Mutating a minibinder against XerD

The target is the integrase/recombinase XerD from Bacillaceae.

Target sequence: MKKVDTPKIPKKILKGFTTKEVNSMINAFSYKNYIEARNKSIIAMLADCGLRAMELRGFLTKNVKETTILVNGKGNKERLIFISPALKRILIKYERIKKANFNQKETSNHYFLSYKGSQISHVGLDNIIKKAGQRADIEGKRVSPHSYRHFFSVQCILNGIDIFTLSKLLGHSEISTTQRYLPQCLLVH

Starting binder: MSDEELDEKYREEAAKLAKELEEMPDDPEARRLIELWKRLENNDNYWFVGQAIAQFLYRRRKR

Predicted structure:
Amino acid sequence: MKKVDTPKIPKKILKGFTTKEVNSMINAFSYKNYIEARNKSIIAMLADCGLRAMELRGFLTKNVKETTILVNGKGNKERLIFISPALKRILIKYERIKKANFNQKETSNHYFLSYKGSQISHVGLDNIIKKAGQRADIEGKRVSPHSYRHFFSVQCILNGIDIFTLSKLLGHSEISTTQRYLPQCLLVH
Amino acid sequence: MSDEELDEKYREEAAKLAKELEEMPDDPEARRLIELWKRLENNDNYWFVGQAIAQFLYRRRKR
Repeated sequence: MKKVDTPKIPKKILKGFTTKEVNSMINAFSYKNYIEARNKSIIAMLADCGLRAMELRGFLTKNVKETTILVNGKGNKERLIFISPALKRILIKYERIKKANFNQKETSNHYFLSYKGSQISHVGLDNIIKKAGQRADIEGKRVSPHSYRHFFSVQCILNGIDIFTLSKLLGHSEISTTQRYLPQCLLVH
Repeated sequence: MSDEELDEKYREEAAKLAKELEEMPDDPEARRLIELWKRLENNDNYWFVGQAIAQFLYRRRKR
């Protein structure tokens, strides 16, 4: 009866990425060239904005504003994402390096580009994420786009965001889809 | 721009969005977000609330 006010920490939270692990994956890449800066920025954005893989690959340079990103999600449902100051610092450097790397070259309008200046492929993104996990020596945990999105969702909940609000942030139309990112103990209590 | 100046700029932007939200006191989602902002505006992780507010205002304007 009275044990309800001290909920147990769910093992799902312990199995997801820690903040230290996410920082290690981001810091495994540098600003020494375009590919390093791009990969750093991709991992940081996945963790900090909760984007789906297709959204990360697909958004355009014009969709990025001073403090926000406009993202088209499933079913053409747009949502506006507020960029954290930490992410913005990374993106400022990325944008300078991207501009220098592709100076006077024809590219697609995508924010993140392959080395050739085209949209990053599904396989290309998977390889970037795999490299992040390998460089940071992540063991015993799945390293995938969903892993970063789960991390984002847990961080939102730990910072007091309710499940309804989180569903809107993730671009879900139904709250049941969002519940798979929550620890089961939090849902029971 | 220093890290401190960037953070202050982003706090000011989030605060402007929260002020706009206060003009909608009868909306239940707006009331929840106002209460969340009041709890967290001085927290280092205020941007999570800023994201929620920006998303809400964007959805509202599209209607």

All structures and binding outcomes here are computed rather than measured.

Problem: Is the Y10→I, R39→E variant of the binder worth synthesizing for tighter predicted binding?

Solution: Probably not; predicted binding looks unchanged. Binder Y10, on helix 1, hydrogen-bonds to the backbone of target E66 and lies against T67, F82 through P85, and K88. Isoleucine keeps F82, P85 and K88, while binder L17 also reaches F82. R39→E gives up only a faint touch on target G160. The starting design remains the template, the running best on which each candidate is built.

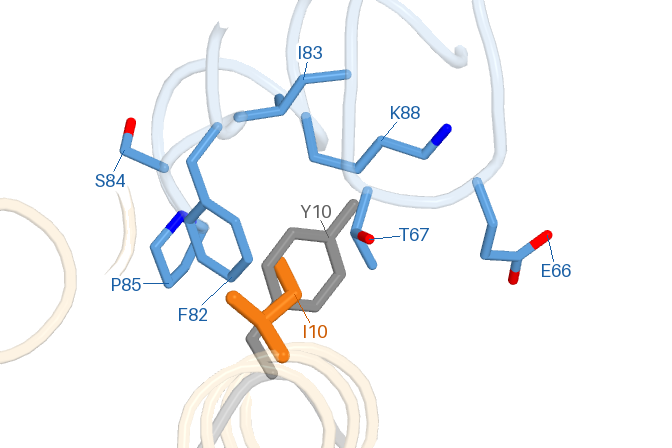
Y10→I beside target E66, F82, P85 and K88, with the old side chain gray, the new one orange and target residues blue. Only one of the repeated predictions is pictured each time, with dashes for its possible hydrogen bonds; the description keeps to bonds found in a majority of the models.

Problem: How does predicted affinity change with Q51→N and K62→N?

Solution: Predicted affinity rises, and both mutations enter the template. On helix 3, the shorter N51 keeps glutamine's hydrogen bond to the target F82 backbone and its contacts with I81 and F82, and adds L169. Binder position 62 loses its salt bridge to target E78, while binder D7 gains one to R89 and touches P85. A snugger amide at 51 may explain the gain, but neither mutation is tested alone.

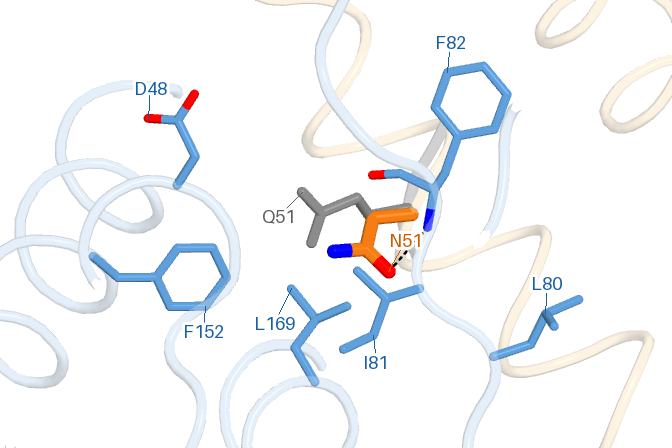
Q51→N among target I81, F82 and L169.

Problem: Would the N45→S, R59→H candidate be expected to bind better or worse than the template?

Solution: Worse, by prediction, so the template stays. Serine preserves the binder loop's hydrogen bond to target N159. Histidine loses arginine's contact with target K168 and only grazes E78. That shorter reach may be the cost, though serine could contribute too.

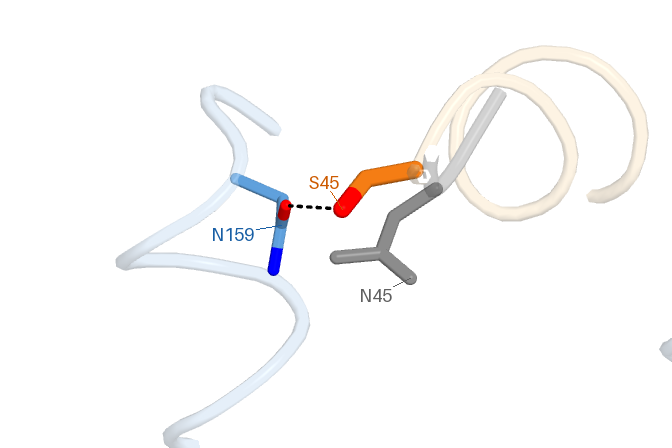
N45→S next to target N159.

Problem: Is predicted binding enhanced by L6→K and Y10→K?

Solution: No, predicted binding is greatly diminished, and both are dropped. Binder L6 and Y10 normally cover the target surface around P85 and K88, with L6 also reaching R89. This candidate cannot be placed reliably, so its contacts are unknown. Lysines plausibly fit poorly on a partly nonpolar patch already edged with positive charge.

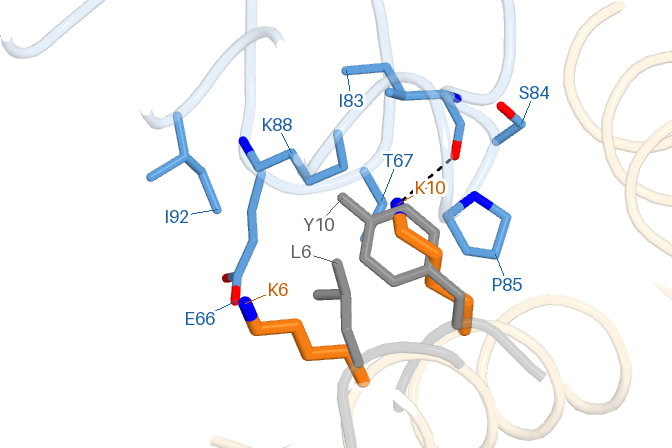
L6→K and Y10→K near target E66, P85, K88 and I92.

Problem: Do Y10→M and Y46→F improve predicted binding?

Solution: Yes, and this becomes the template. Methionine gives up the hydrogen bond to target E66 but still covers T67, F82, I83, P85 and K88. Binder F46 settles against target P85, which tyrosine only brushed. Both mutations remove a hydroxyl, which may suit the nonpolar rings of target F82 and P85, though the credit cannot be divided.

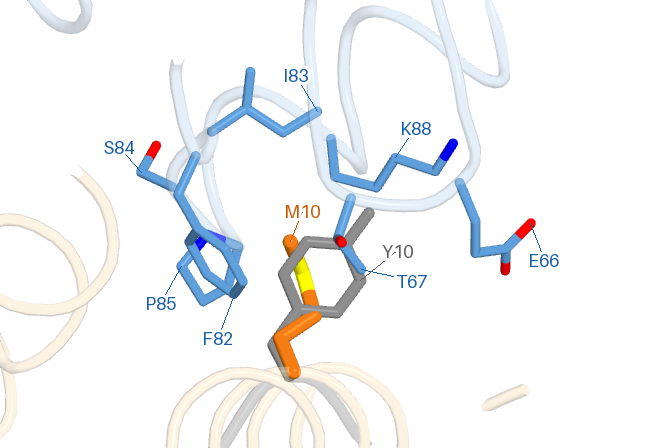
Y10→M with target T67, F82, P85 and K88.

Problem: Is the D7→N variant worth synthesizing if the goal is tighter predicted binding?

Solution: Yes, likely worth it: predicted binding improves, and N7 is kept. It retains the contact with target P85 but loses aspartate's salt bridge to R89. The contacts do not explain this gain.

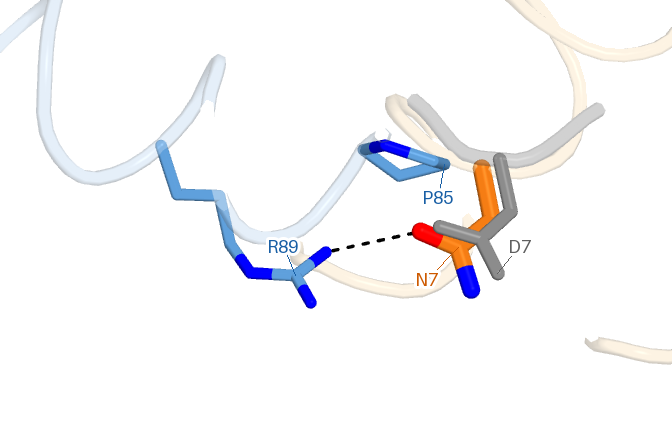
D7→N beside target P85 and R89.

Problem: What happens to predicted affinity with M10→E and Y58→F?

Solution: Predicted affinity falls sharply, and the template stands. No trustworthy bound arrangement emerges. Glutamate would bring a charge to where methionine covers target F82 and P85, while phenylalanine lacks the hydroxyl with which binder Y58 can hydrogen-bond to target E78. Either change could be responsible.

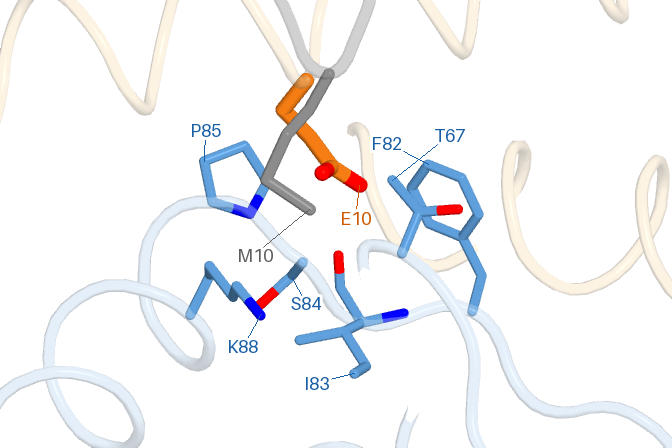
M10→E near target T67, F82, P85 and K88.

Problem: Would A14→V be expected to bind better or worse than the template?

Solution: Far worse in the prediction, so alanine stays. Both side chains touch target F82, but with valine, binder M10 loses target T67 and binder E13 loses F82. The likely reading is that there is little room here, and a branched side chain nudges its helix 1 neighbors off the target.

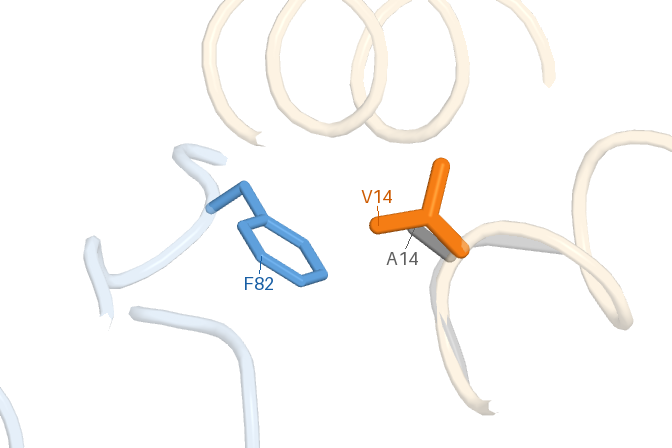
A14→V against target F82.

Problem: Is modelled binding enhanced by A52→L and Q55→R?

Solution: No, modelled binding is much diminished, and neither is kept. Binder A52 only skims target I161, T165 and L169, while Q55 rests against R79 and L169. The candidate's placement is too uncertain to read. Leucine may crowd the surface, and arginine may be repelled by target R79 and K168.

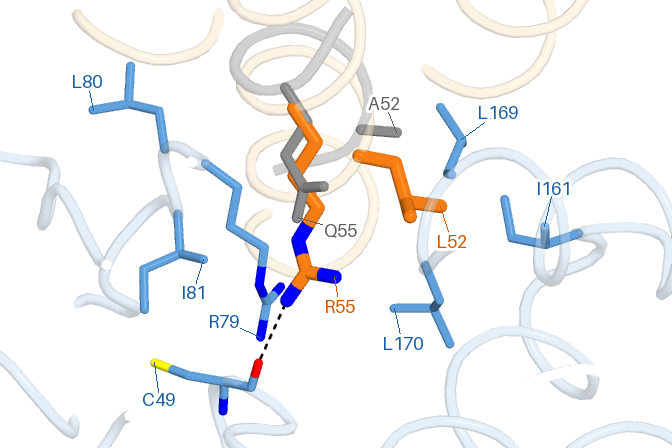
A52→L and Q55→R among target R79, I161 and L169.

Problem: Does M10→A improve predicted binding?

Solution: No, it makes predicted binding far worse, and methionine remains. Alanine still touches target F82 and P85 but no longer reaches T67, I83, S84 or K88. Binder L6 also loses target K88, and L17 loses F82. This lone mutation suggests that position 10 needs enough bulk to fill its site.

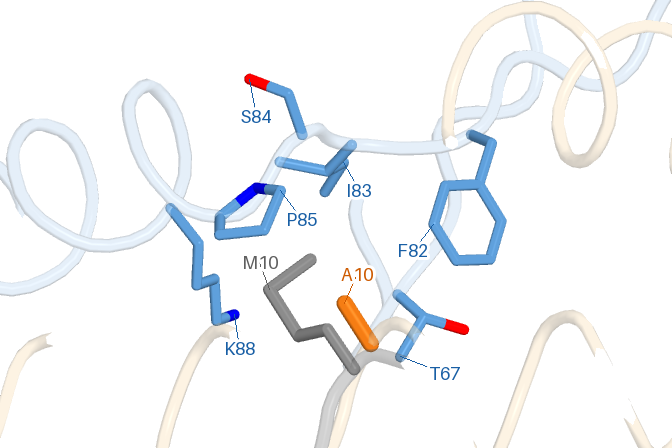
M10→A with target T67, F82, I83, P85 and K88.

Problem: For tighter predicted binding, is the L17→M, L40→Y candidate worth making?

Solution: Yes, likely worth it; predicted binding improves and both carry forward. M17 keeps leucine's contact with target F82. On helix 2, L40 hardly reached target N159, whereas tyrosine leans on it and hydrogen-bonds to its backbone. Binder R32 also gains a salt bridge to target D162. Tyrosine's length and polar tip are a plausible cause, but M17 may help too.

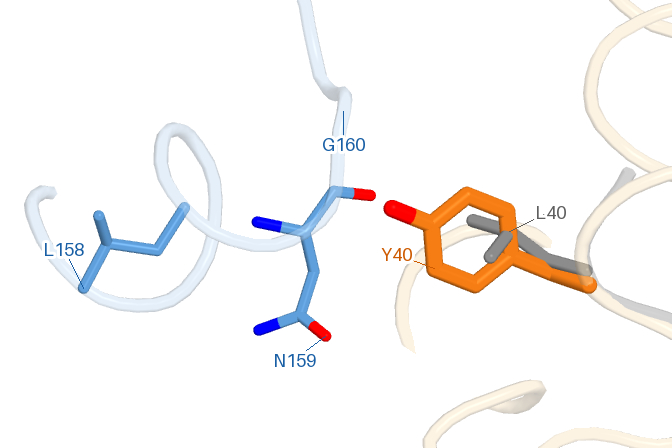
L40→Y beside target L158, N159 and G160.

Problem: How does predicted affinity respond to L6→Q, Y58→Q and R59→N?

Solution: Predicted affinity falls steeply, leaving the template unchanged. Q6 keeps target K88 but loses R89. Q58 still lies along target L70 and L80, without tyrosine's hydrogen bond to E78, and N59 scarcely reaches K168. A new hydrogen bond from binder N62 to the target E78 backbone apparently cannot offset the combined losses.

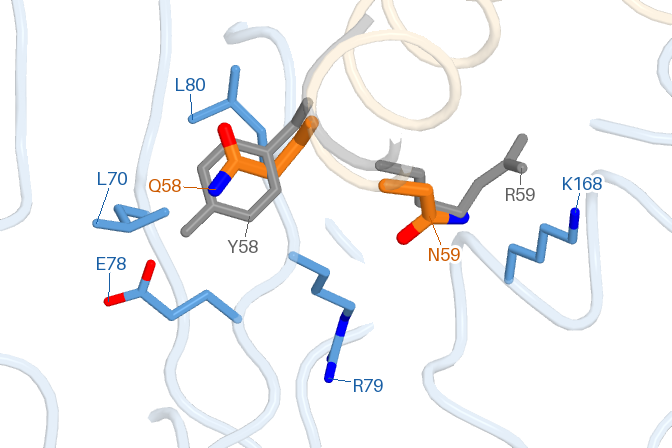
Y58→Q and R59→N near target L70, E78, L80 and K168.

Problem: Would the L6→I, M24→A, Q55→S candidate be predicted to bind better or worse than the template?

Solution: Better, by prediction, and all three are adopted. I6 keeps target K88 and R89 and adds nonpolar I92. Binder position 24 sits in a loop with no lasting target contact before or after. S55 largely withdraws from the target, losing glutamine's hydrogen bond to the L80 backbone. The added hydrophobic contact may drive the gain, but that mutation is not isolated.

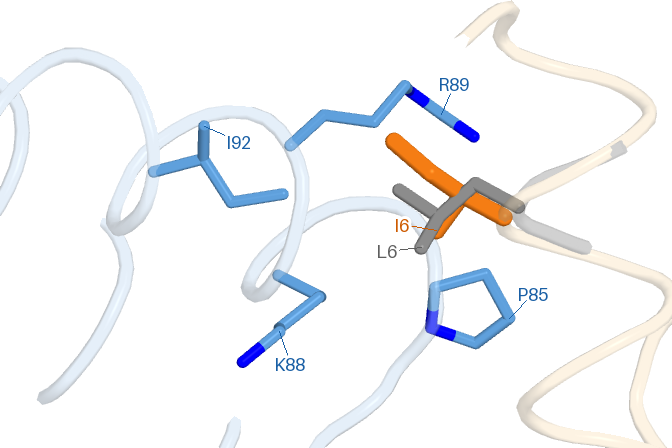
L6→I with target P85, K88, R89 and I92.

Problem: Is computed binding enhanced by I6→V, A52→L and Y58→H?

Solution: No, computed binding is severely diminished, and the template holds. The shorter V6 loses target I92. H58 loses target L70 and the hydrogen bond to E78. L52 presses against target I161 and T165, while binder Y40 stops leaning on N159, perhaps because the extra bulk shifts the binder.

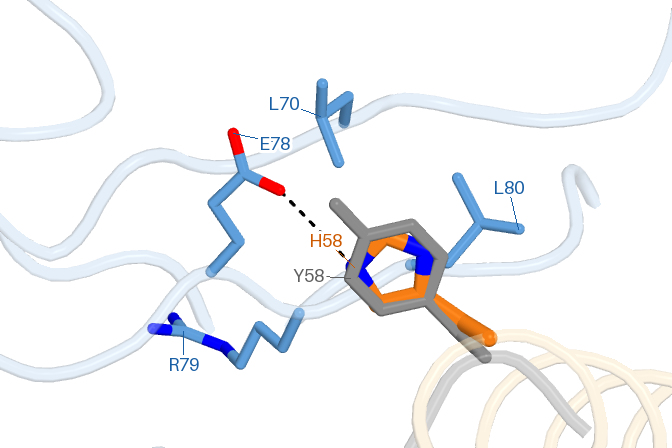
Y58→H among target L70, E78, R79 and L80.

Problem: Do D3→N and A52→V improve predicted binding?

Solution: No, they make predicted binding worse and are discarded. Neutral N3 still touches target R89 but loses the salt bridge. V52 makes fuller contact with target I161, T165 and L169, yet binder F48 loses I161. Lost charge pairing, crowding or both could account for the drop.

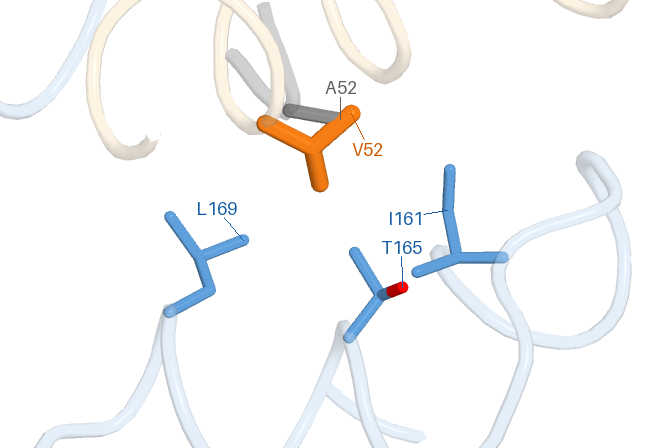
A52→V against target I161, T165 and L169.

The best design overall carries L6→I, D7→N, Y10→M, L17→M, M24→A, L40→Y, Y46→F, Q51→N, Q55→S and K62→N. It is predicted to bind far better than the start, with a confidently modelled interface.

Final binder: MSDEEINEKMREEAAKMAKELEEAPDDPEARRLIELWKRYENNDNFWFVGNAIASFLYRRRNR

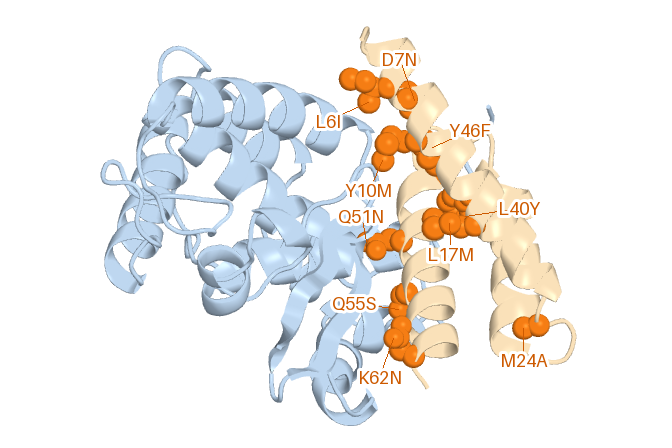
The final complex, with the target pale blue, the binder pale orange and side chains that differ from the start as orange spheres.

The predictions favor a binder that covers target F82 and P85 with well-sized nonpolar side chains. Binder position 10 does well with methionine and accommodates tyrosine or isoleucine, whereas alanine and the candidates carrying a charge there fare very poorly. Position 14 favors alanine over the bulkier valine. Binder M17, F46 and W47 complete this cover. Nearby, the favored design sets I6 against target I92, pairs acidic D3 with target R89, and has neutral asparagine at 7.

Farther along, it uses a short amide at binder 51 to hydrogen-bond to the target F82 backbone, and tyrosines at 40 and 58 to combine surface contact with hydrogen bonds to target N159 and E78, respectively. Binder N45 and F48 also meet target N159, though F48, like W47, is never varied. Every candidate that enlarges A52 or replaces Y58 loses predicted affinity, always alongside other mutations, so the cautious choice is to keep 52 small and 58 a tyrosine.